Client: The target is a DUF1722 domain-containing protein from Bacillales, possibly just one domain of it.

Target sequence: MRAQLEKRWREEKYAVLFYSQRHYQAIRTYLKNPQANETKLNAIIEEAKQQPLTQGSMQNACAHMWGYFKKYATASESARYKELLLQLTGDAEEMRCFLAQLADKYSVTYLQNSTILQQKSFGKIVDKGYNKNEYD

Starting nanobody, numbered sequentially: QVQLQESGGGLVQAGGSLRLSCAASGSNFSLYLMDWDRQAPGKQRELVATITPASVTGYADSVKGRFTISRDNAKNTVYLQMNSLKPEDTAVYYCNAVLYLNGRSGTQYWGQGTQVTVSS

The two are predicted to dock like this:
Amino acid sequence: MRAQLEKRWREEKYAVLFYSQRHYQAIRTYLKNPQANETKLNAIIEEAKQQPLTQGSMQNACAHMWGYFKKYATASESARYKELLLQLTGDAEEMRCFLAQLADKYSVTYLQNSTILQQKSFGKIVDKGYNKNEYD
Amino acid sequence: QVQLQESGGGLVQAGGSLRLSCAASGSNFSLYLMDWDRQAPGKQRELVATITPASVTGYADSVKGRFTISRDNAKNTVYLQMNSLKPEDTAVYYCNAVLYLNGRSGTQYWGQGTQVTVSS
């Protein structure tokens, strides 16, 4: 039970932070409770994901995830990160794809398991018209 | 800082329905995460349903599809609609309020409970 809560939180923390630092902190506080419950955790995570995205919330989450690469990143990758960070548009899909690629390249398992960097969360670009013609 | 009073409990036959209400007094009701918990004799208190300030809901597996939590922030009230009741639902039902989103303490406020008894 406790391990399952912590696994769920590890997978979702950067998604929550991407939307709302307030909800991120609320969940950290909640999980100190020995009676913490997965049903309640999931409800708070879902409410966080309903918050309006801001440049600040997206940049804050990206900076936390970028921290995993600082030791490994090439100068080119660091320059690319900085360029993307200045202009996060929509739900920061280009940055999220970039960080997902780096997580794979550098085998950062924590980020590979982070839902904010997983393909199904990038629906718009992955799904632009490709399924219109299954005979291609 | 918030006081909670449950109502609507009682004796009902299996398959029946009840609607519990929890009236809150005090400020900032709309900022609280609200729960219904229950405690059957000899068992630990368990979460039944939760509702966030934005009305995102969650349910224990044992009540999914049968129970519905809702809130009316204008009336400072949270509800639990309980349908298709089973003898296993027999318990004291408690309302709970938590202000984790704006506070460090995670202070919880509890009502005194309302008895629900489901006869076979």
């Amino acid at each position: 039970m406790r391990a399952q809560l912590e696994k769920r939180w590890r997978e979702e923390k950067y998604a929550v932070l991407f939307y709302s630092q307030r909800h991120y902190q609320a969940i950290r506080t909640y999980l100190k409770n020995p009676q913490a419950n997965e049903t309640k955790l999931n409800a708070i995570i879902e409410e966080a994901k309903q918050q309006p995205l801001t440049q600040g919330s997206m940049q804050n989450a990206c900076a936390h995830m970028w921290g995993y690469f600082k030791k490994y990143a090439t100068a080119s990758e660091s320059a690319r990160y900085k360029e993307l960070l200045l202009q996060l548009t929509g739900d920061a899909e280009e940055m999220r794809c970039f960080l997902a690629q780096l997580a794979d390249k550098y085998s950062v398992t924590y980020l590979q398991n982070s839902t904010i960097l997983q393909q199904k969360s990038f629906g718009k670009i992955v799904d632009k018209g490709y399924n219109k013609n299954e005979y291609d | 800082q918030v006081q909670l009073q449950e109502s609507g409990g009682g004796l009902v036959q299996a398959g029946g329905s009840l609607r519990l209400s929890c009236a809150a007094s005090g400020s900032n009701f709309s900022l609280y995460l609200m729960d219904w918990d229950r405690q059957a004799p000899g068992k630990q208190r368990e979460l039944v349903a939760t509702i966030t300030p934005a009305s995102v809901t969650g349910y224990a597996d044992s009540v999914k599809g049968r129970f519905t939590i809702s809130r009316d922030n204008a009336k400072n009230t949270v509800y639990l609609q309980m349908n298709s009741l089973k003898p296993e639902d027999t318990a004291v039902y408690y309302c709970n309020a938590v202000l984790y989103l704006n506070g460090r303490s995670g202070t919880q406020y509890w009502g005194q409970g309302t008895q629900v008894t489901v006869s076979s």

Consultant: All the structures and effects here are computed predictions about the binding interface, not measurements.

Client: Should I prioritize G58R/Y100N? Binder Gly58 grazes target Thr39, and Tyr100 in CDR3 rests on target Ala26.

Consultant: No, predicted binding falls steeply, and no reliable pose emerges. Losing the ring's nonpolar surface may contribute, but the two replacements can't be separated.

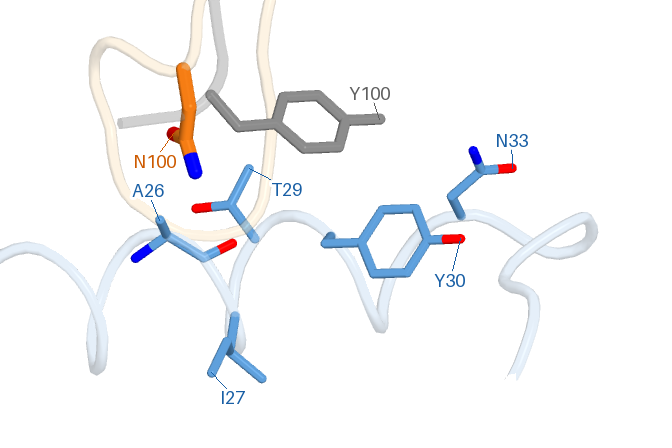
Y100N overlaid on the parent pose near target Ala26, Thr29 and Tyr30, with old side chains gray, new ones orange and target residues blue. Throughout, dashed lines are the polar contacts of just the one model drawn; the discussion ignores those that don't recur across predictions.

Client: Would V56A/Y100R/L101K hurt binding? Val56 in CDR2 lies against target Ala43, Glu46 and Glu47, Tyr100 against Ala26, and Leu101 against His23.

Consultant: Yes, it's predicted to hurt badly, leaving the placement uncertain. Shrinking one hydrophobic side chain and charging two others probably removes too much packing.

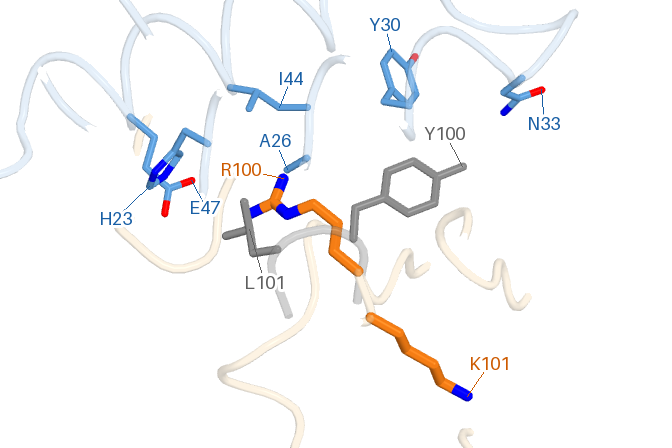
Y100R/L101K with target His23, Ala26, Tyr30 and Ile44.

Client: Is Y32K/T107I predicted to be the better binder? Neither CDR1's Tyr32 nor CDR3's Thr107 touches the target consistently.

Consultant: No, predicted far worse, with no dependable pose. The contacts don't explain it; perhaps these residues support the loops' shape.

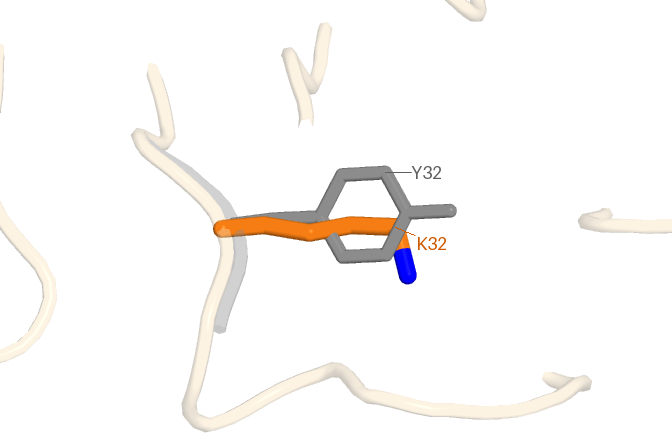
Y32K, with no target residue near enough to draw.

Client: If we make L33W/L99N, do we lose affinity? Leu33 in CDR1 sits on target Lys40 and Ile44, while Leu99 has no stable contact.

Consultant: No, we're predicted to gain it, and this becomes the parent sequence. Trp33 only brushes target His23, Lys40, Ile44 and Glu47, and Asn99 stays out of contact. Binder Tyr100, however, now packs against and hydrogen-bonds to target Lys40, so the benefit may be indirect, through a resettled CDR3.

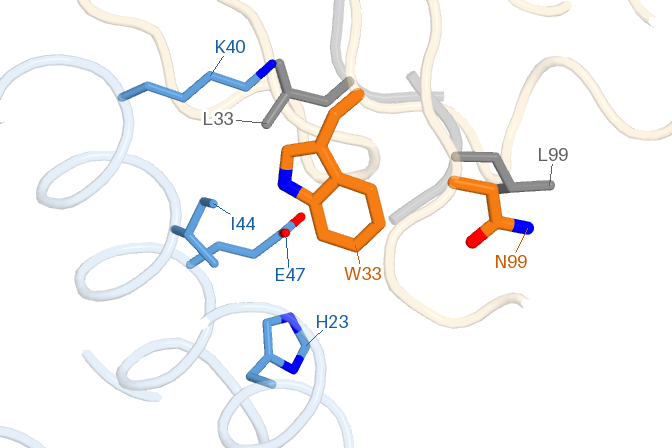
L33W/L99N with target His23, Lys40, Ile44 and Glu47.

Client: Should I prioritize A54L/S55A/R104P? Ala54 touches target Glu47 and hydrogen-bonds to it through the backbone. Ser55 and Arg104 have no regular partners.

Consultant: No particular reason; predicted binding is about unchanged, so the parent sequence stays. Leu54 keeps both contacts, and Ala55 skims Glu47. Pro104 and Tyr100 gain backbone hydrogen bonds to target Lys32 and Thr29, respectively, without evident benefit.

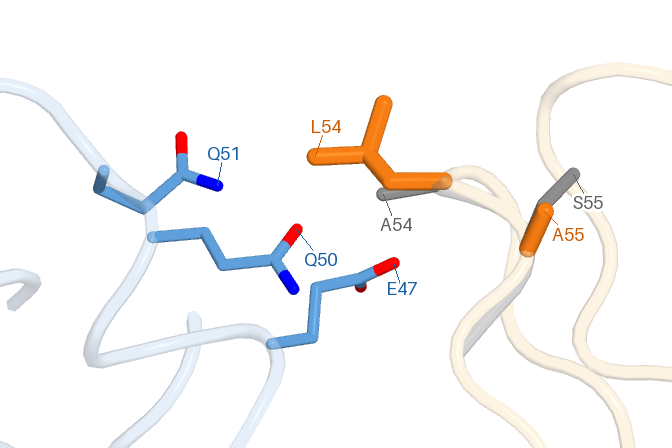
A54L/S55A beside target Glu47, Gln50 and Gln51.

Client: Would T50E/V56I hurt? Thr50 in CDR2 lightly touches target Lys40 and Ala43, and Val56 meets Ala43, Glu46 and Glu47.

Consultant: Yes, it's predicted to hurt severely, with no convincing pose. Glutamate might seem a natural partner for Lys40, but both replacements add bulk where space may be short.

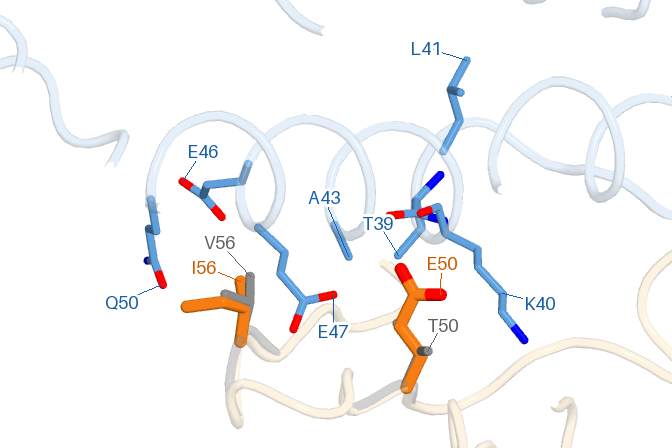
T50E/V56I overlaid on the parent pose near target Lys40, Ala43, Glu46 and Glu47.

Client: Is D35L/P53N/G58N predicted to be better? Asp35 forms a salt bridge with target Lys40, while Pro53 and Gly58 just reach target Glu47 and Thr39.

Consultant: No, predicted much worse, and it can't be placed reliably. Leucine cannot balance lysine's charge, making the salt bridge the obvious suspect, though losing proline and glycine could also reshape CDR2.

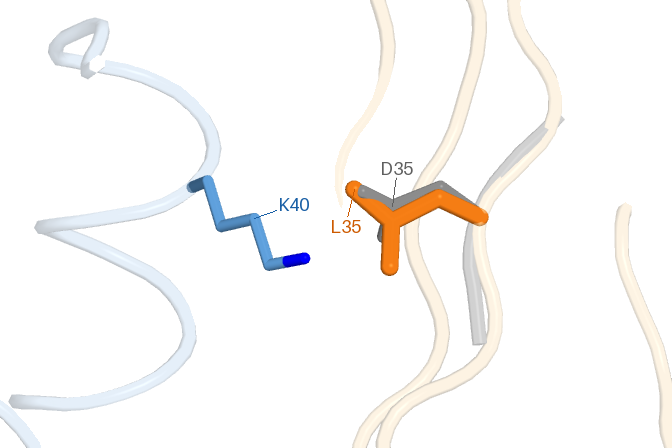
D35L overlaid on the parent pose beside target Lys40.

Client: If we make T52S/Y100N/S105G, do we lose affinity? Thr52 packs against target Ala43 and Glu47, hydrogen-bonding to the latter. Tyr100 now covers target Ala26, Thr29, Tyr30, Lys40 and Ile44, and Ser105 brushes Thr29.

Consultant: Yes, predicted affinity falls sharply. Ser52 holds Glu47 but loses Ala43, and Asn100 and Gly105 have no lasting contact. Binder Trp33 packs more extensively, while Asp35, Leu47 and Leu101 each lose some packing. Asparagine is probably too polar for the patch that tyrosine covers.

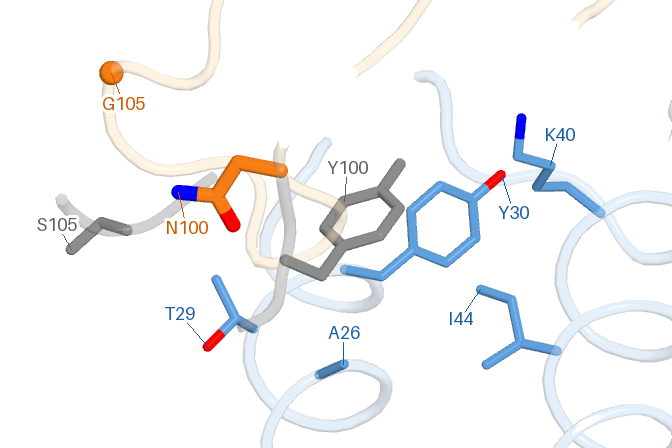
Y100N/S105G with target Ala26, Thr29, Tyr30, Lys40 and Ile44.

Client: Should I prioritize A54L/Y100I/N102L? Ala54 sits on target Glu47, Tyr100 has that broad patch and its hydrogen bond to target Lys40, and Asn102 has no steady partner.

Consultant: Yes, predicted binding rises, making this the new parent sequence. Leu54 retains the Glu47 contacts, Ile100 packs only against target Ile44, and Leu102 grazes target Arg22. Position 100 may need hydrophobic character more than breadth. A54L also appeared in a neutral step, which hints that CDR3 supplies the gain without establishing it.

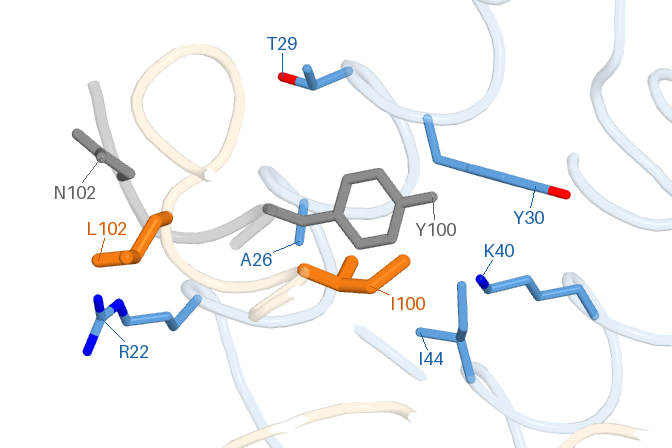
Y100I/N102L with target Arg22, Ala26, Tyr30, Lys40 and Ile44.

Client: Would L54R/V56I hurt? Leu54 has the packing and backbone bond with target Glu47, and Val56 still spans Ala43, Glu46 and Glu47.

Consultant: Yes, it's predicted to hurt. Arg54 keeps those contacts but forms no salt bridge. Ile56 lies on target Glu47 and Gln50, giving up Ala43 and Glu46, which suggests that one extra carbon spoils valine's fit.

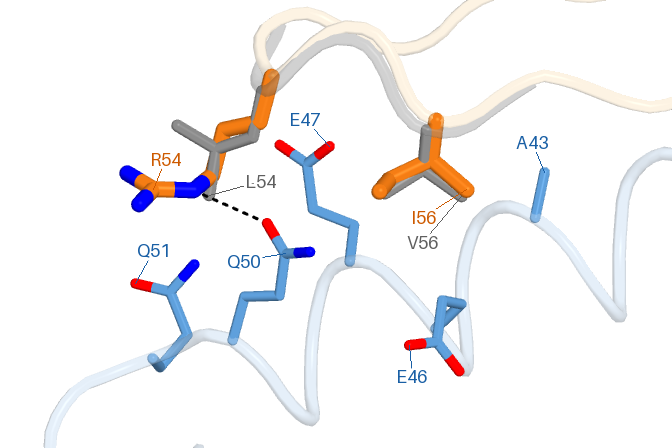
L54R/V56I with target Ala43, Glu46, Glu47 and Gln50.

Client: Is L54T/L101R predicted to be better? Leu54 lies on target Glu47. Leu101 rests against target Arg22 and His23, with a backbone hydrogen bond to Arg22.

Consultant: No, predicted far worse, with no trustworthy pose. Arginine would trade hydrophobic packing for a positive charge beside target Arg22, although Thr54 may share the blame.

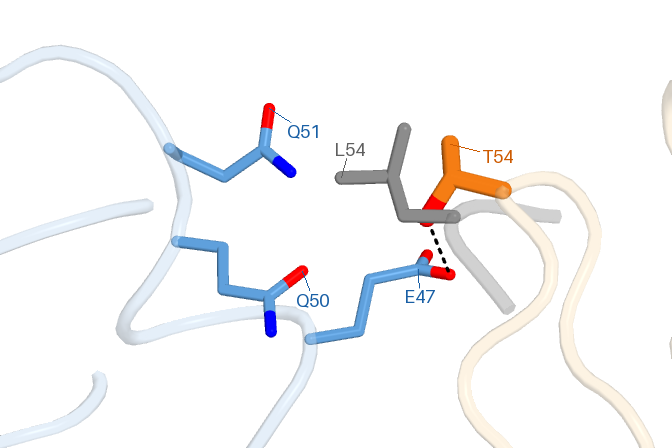
L54T near target Glu47, Gln50 and Gln51.

Client: If we make T50E/V56Y/L101W, do we lose affinity? Thr50 skims target Thr39, Lys40 and Ala43; Val56 sits on Ala43, Glu46 and Glu47; and Leu101 meets Arg22 and His23.

Consultant: Yes, predicted affinity drops heavily, and the pose is unresolved. All three side chains grow, so crowding is plausible.

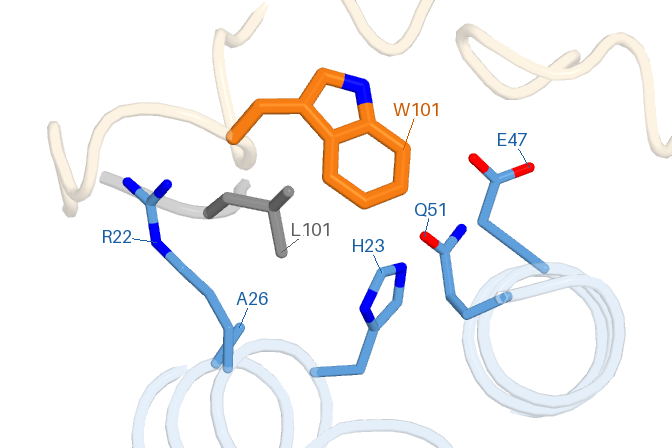
L101W overlaid on the parent pose near target Arg22, His23 and Ala26.

Client: Should I prioritize V98T/R104P/S105N in CDR3? Val98 brushes target Lys40, Arg104 lies near the like-charged target Lys32, and Ser105 has no consistent contact.

Consultant: No, predicted binding falls. Thr98 still brushes Lys40, Pro104 grazes target Thr29, and Asn105 finds no partner. The like-charge pairing disappears and binder Trp33 and Ile100 gain packing, so the contacts don't account for the decline.

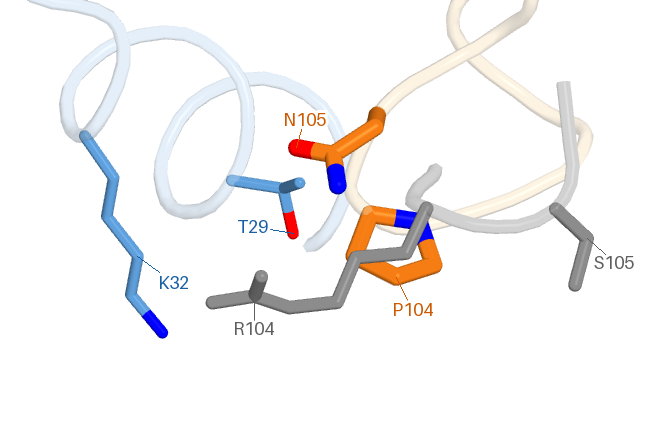
R104P/S105N with target Thr29 and Lys32.

Client: Would D35Y/T50W/P53R hurt? Asp35 pairs with target Lys40, Thr50 lies lightly against Thr39, Lys40 and Ala43, and Pro53 skims Glu47.

Consultant: Yes, it's predicted to hurt greatly, and no credible pose remains. Removing the salt bridge while putting two large rings near Lys40 is the likely trouble.

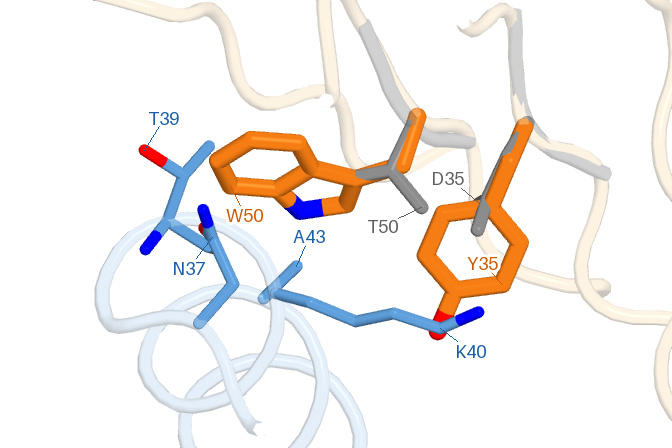
D35Y/T50W overlaid on the parent pose near target Thr39, Lys40 and Ala43.

Client: Is T50Y/Y59H predicted to be better? Thr50 has those same light contacts, and Tyr59 makes a backbone hydrogen bond to target Thr39.

Consultant: No, predicted much worse, again without a settled pose. Histidine could in principle keep a backbone bond, so I suspect bulk at position 50, though no step changes it alone.

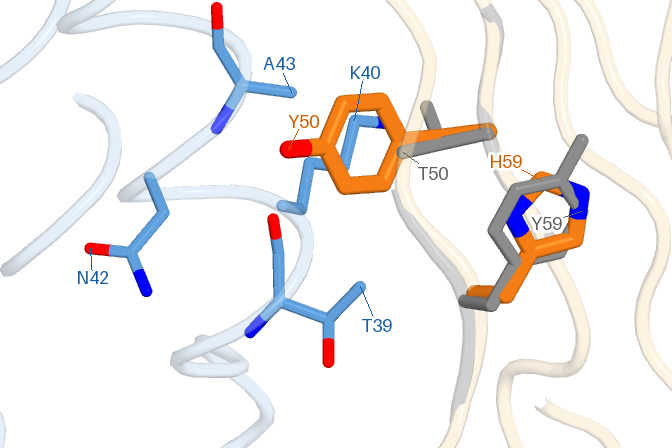
T50Y/Y59H overlaid on the parent pose near target Thr39, Lys40, Asn42 and Ala43.

Client: If we make G58R/L102Y/R104K, do we lose affinity? Gly58 and Leu102 graze target Thr39 and Arg22, respectively, and Arg104 sits near target Lys32.

Consultant: Yes, predicted affinity falls a long way. Arg58 gains a salt bridge to target Glu46 and packs against Asn42 and Ala43. Tyr102 packs against and hydrogen-bonds to Arg22, while Lys104 has no stable contact. Binder Trp33 picks up target Ile44, but Ile100 loses it, and framework Leu47 loses target Asn37. The new contacts may come at the expense of the existing fit.

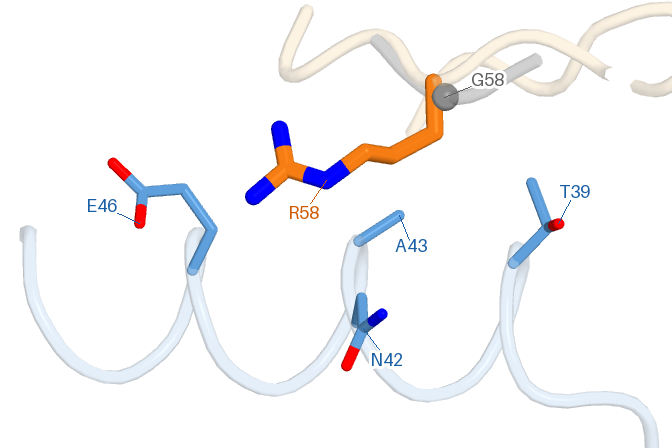
G58R with target Thr39, Asn42, Ala43 and Glu46.

Client: Which design is best overall?

Consultant: The parent sequence carrying L33W/L99N and A54L/Y100I/N102L. It is predicted to bind far better than the start, with a confidently modelled interface.

Final sequence: QVQLQESGGGLVQAGGSLRLSCAASGSNFSLYWMDWDRQAPGKQRELVATITPLSVTGYADSVKGRFTISRDNAKNTVYLQMNSLKPEDTAVYYCNAVNILLGRSGTQYWGQGTQVTVSS

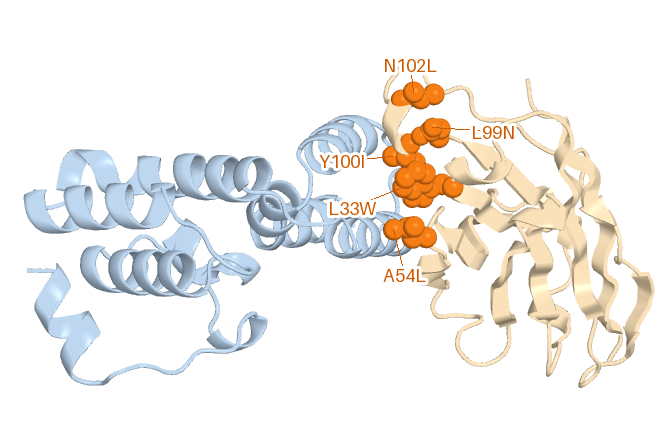
The whole final complex, with the target pale blue, the binder pale orange and side chains that differ from the start as orange spheres.

Client: What does this target want from a binder?

Consultant: The predictions favor a close fit along the target helix running from Thr39 to Glu47. Binder Asp35 supplies a negative charge for Lys40, Leu47 covers Asn37 and Thr39, and Tyr59's backbone bonds to Thr39. Target Glu47 takes hydrogen bonds from Thr52 and the backbone of position 54, with Trp33 and compact Val56 packed alongside.

In CDR3, they favor aliphatic side chains: Ile100 against target Ile44, and Leu101 against Arg22 and His23.

They disfavor losing Asp35, enlarging Thr50 or Gly58, resizing Val56, putting asparagine or arginine at 100, and putting a positive charge or tryptophan at 101. Every step combines replacements, so these individual preferences remain inferences.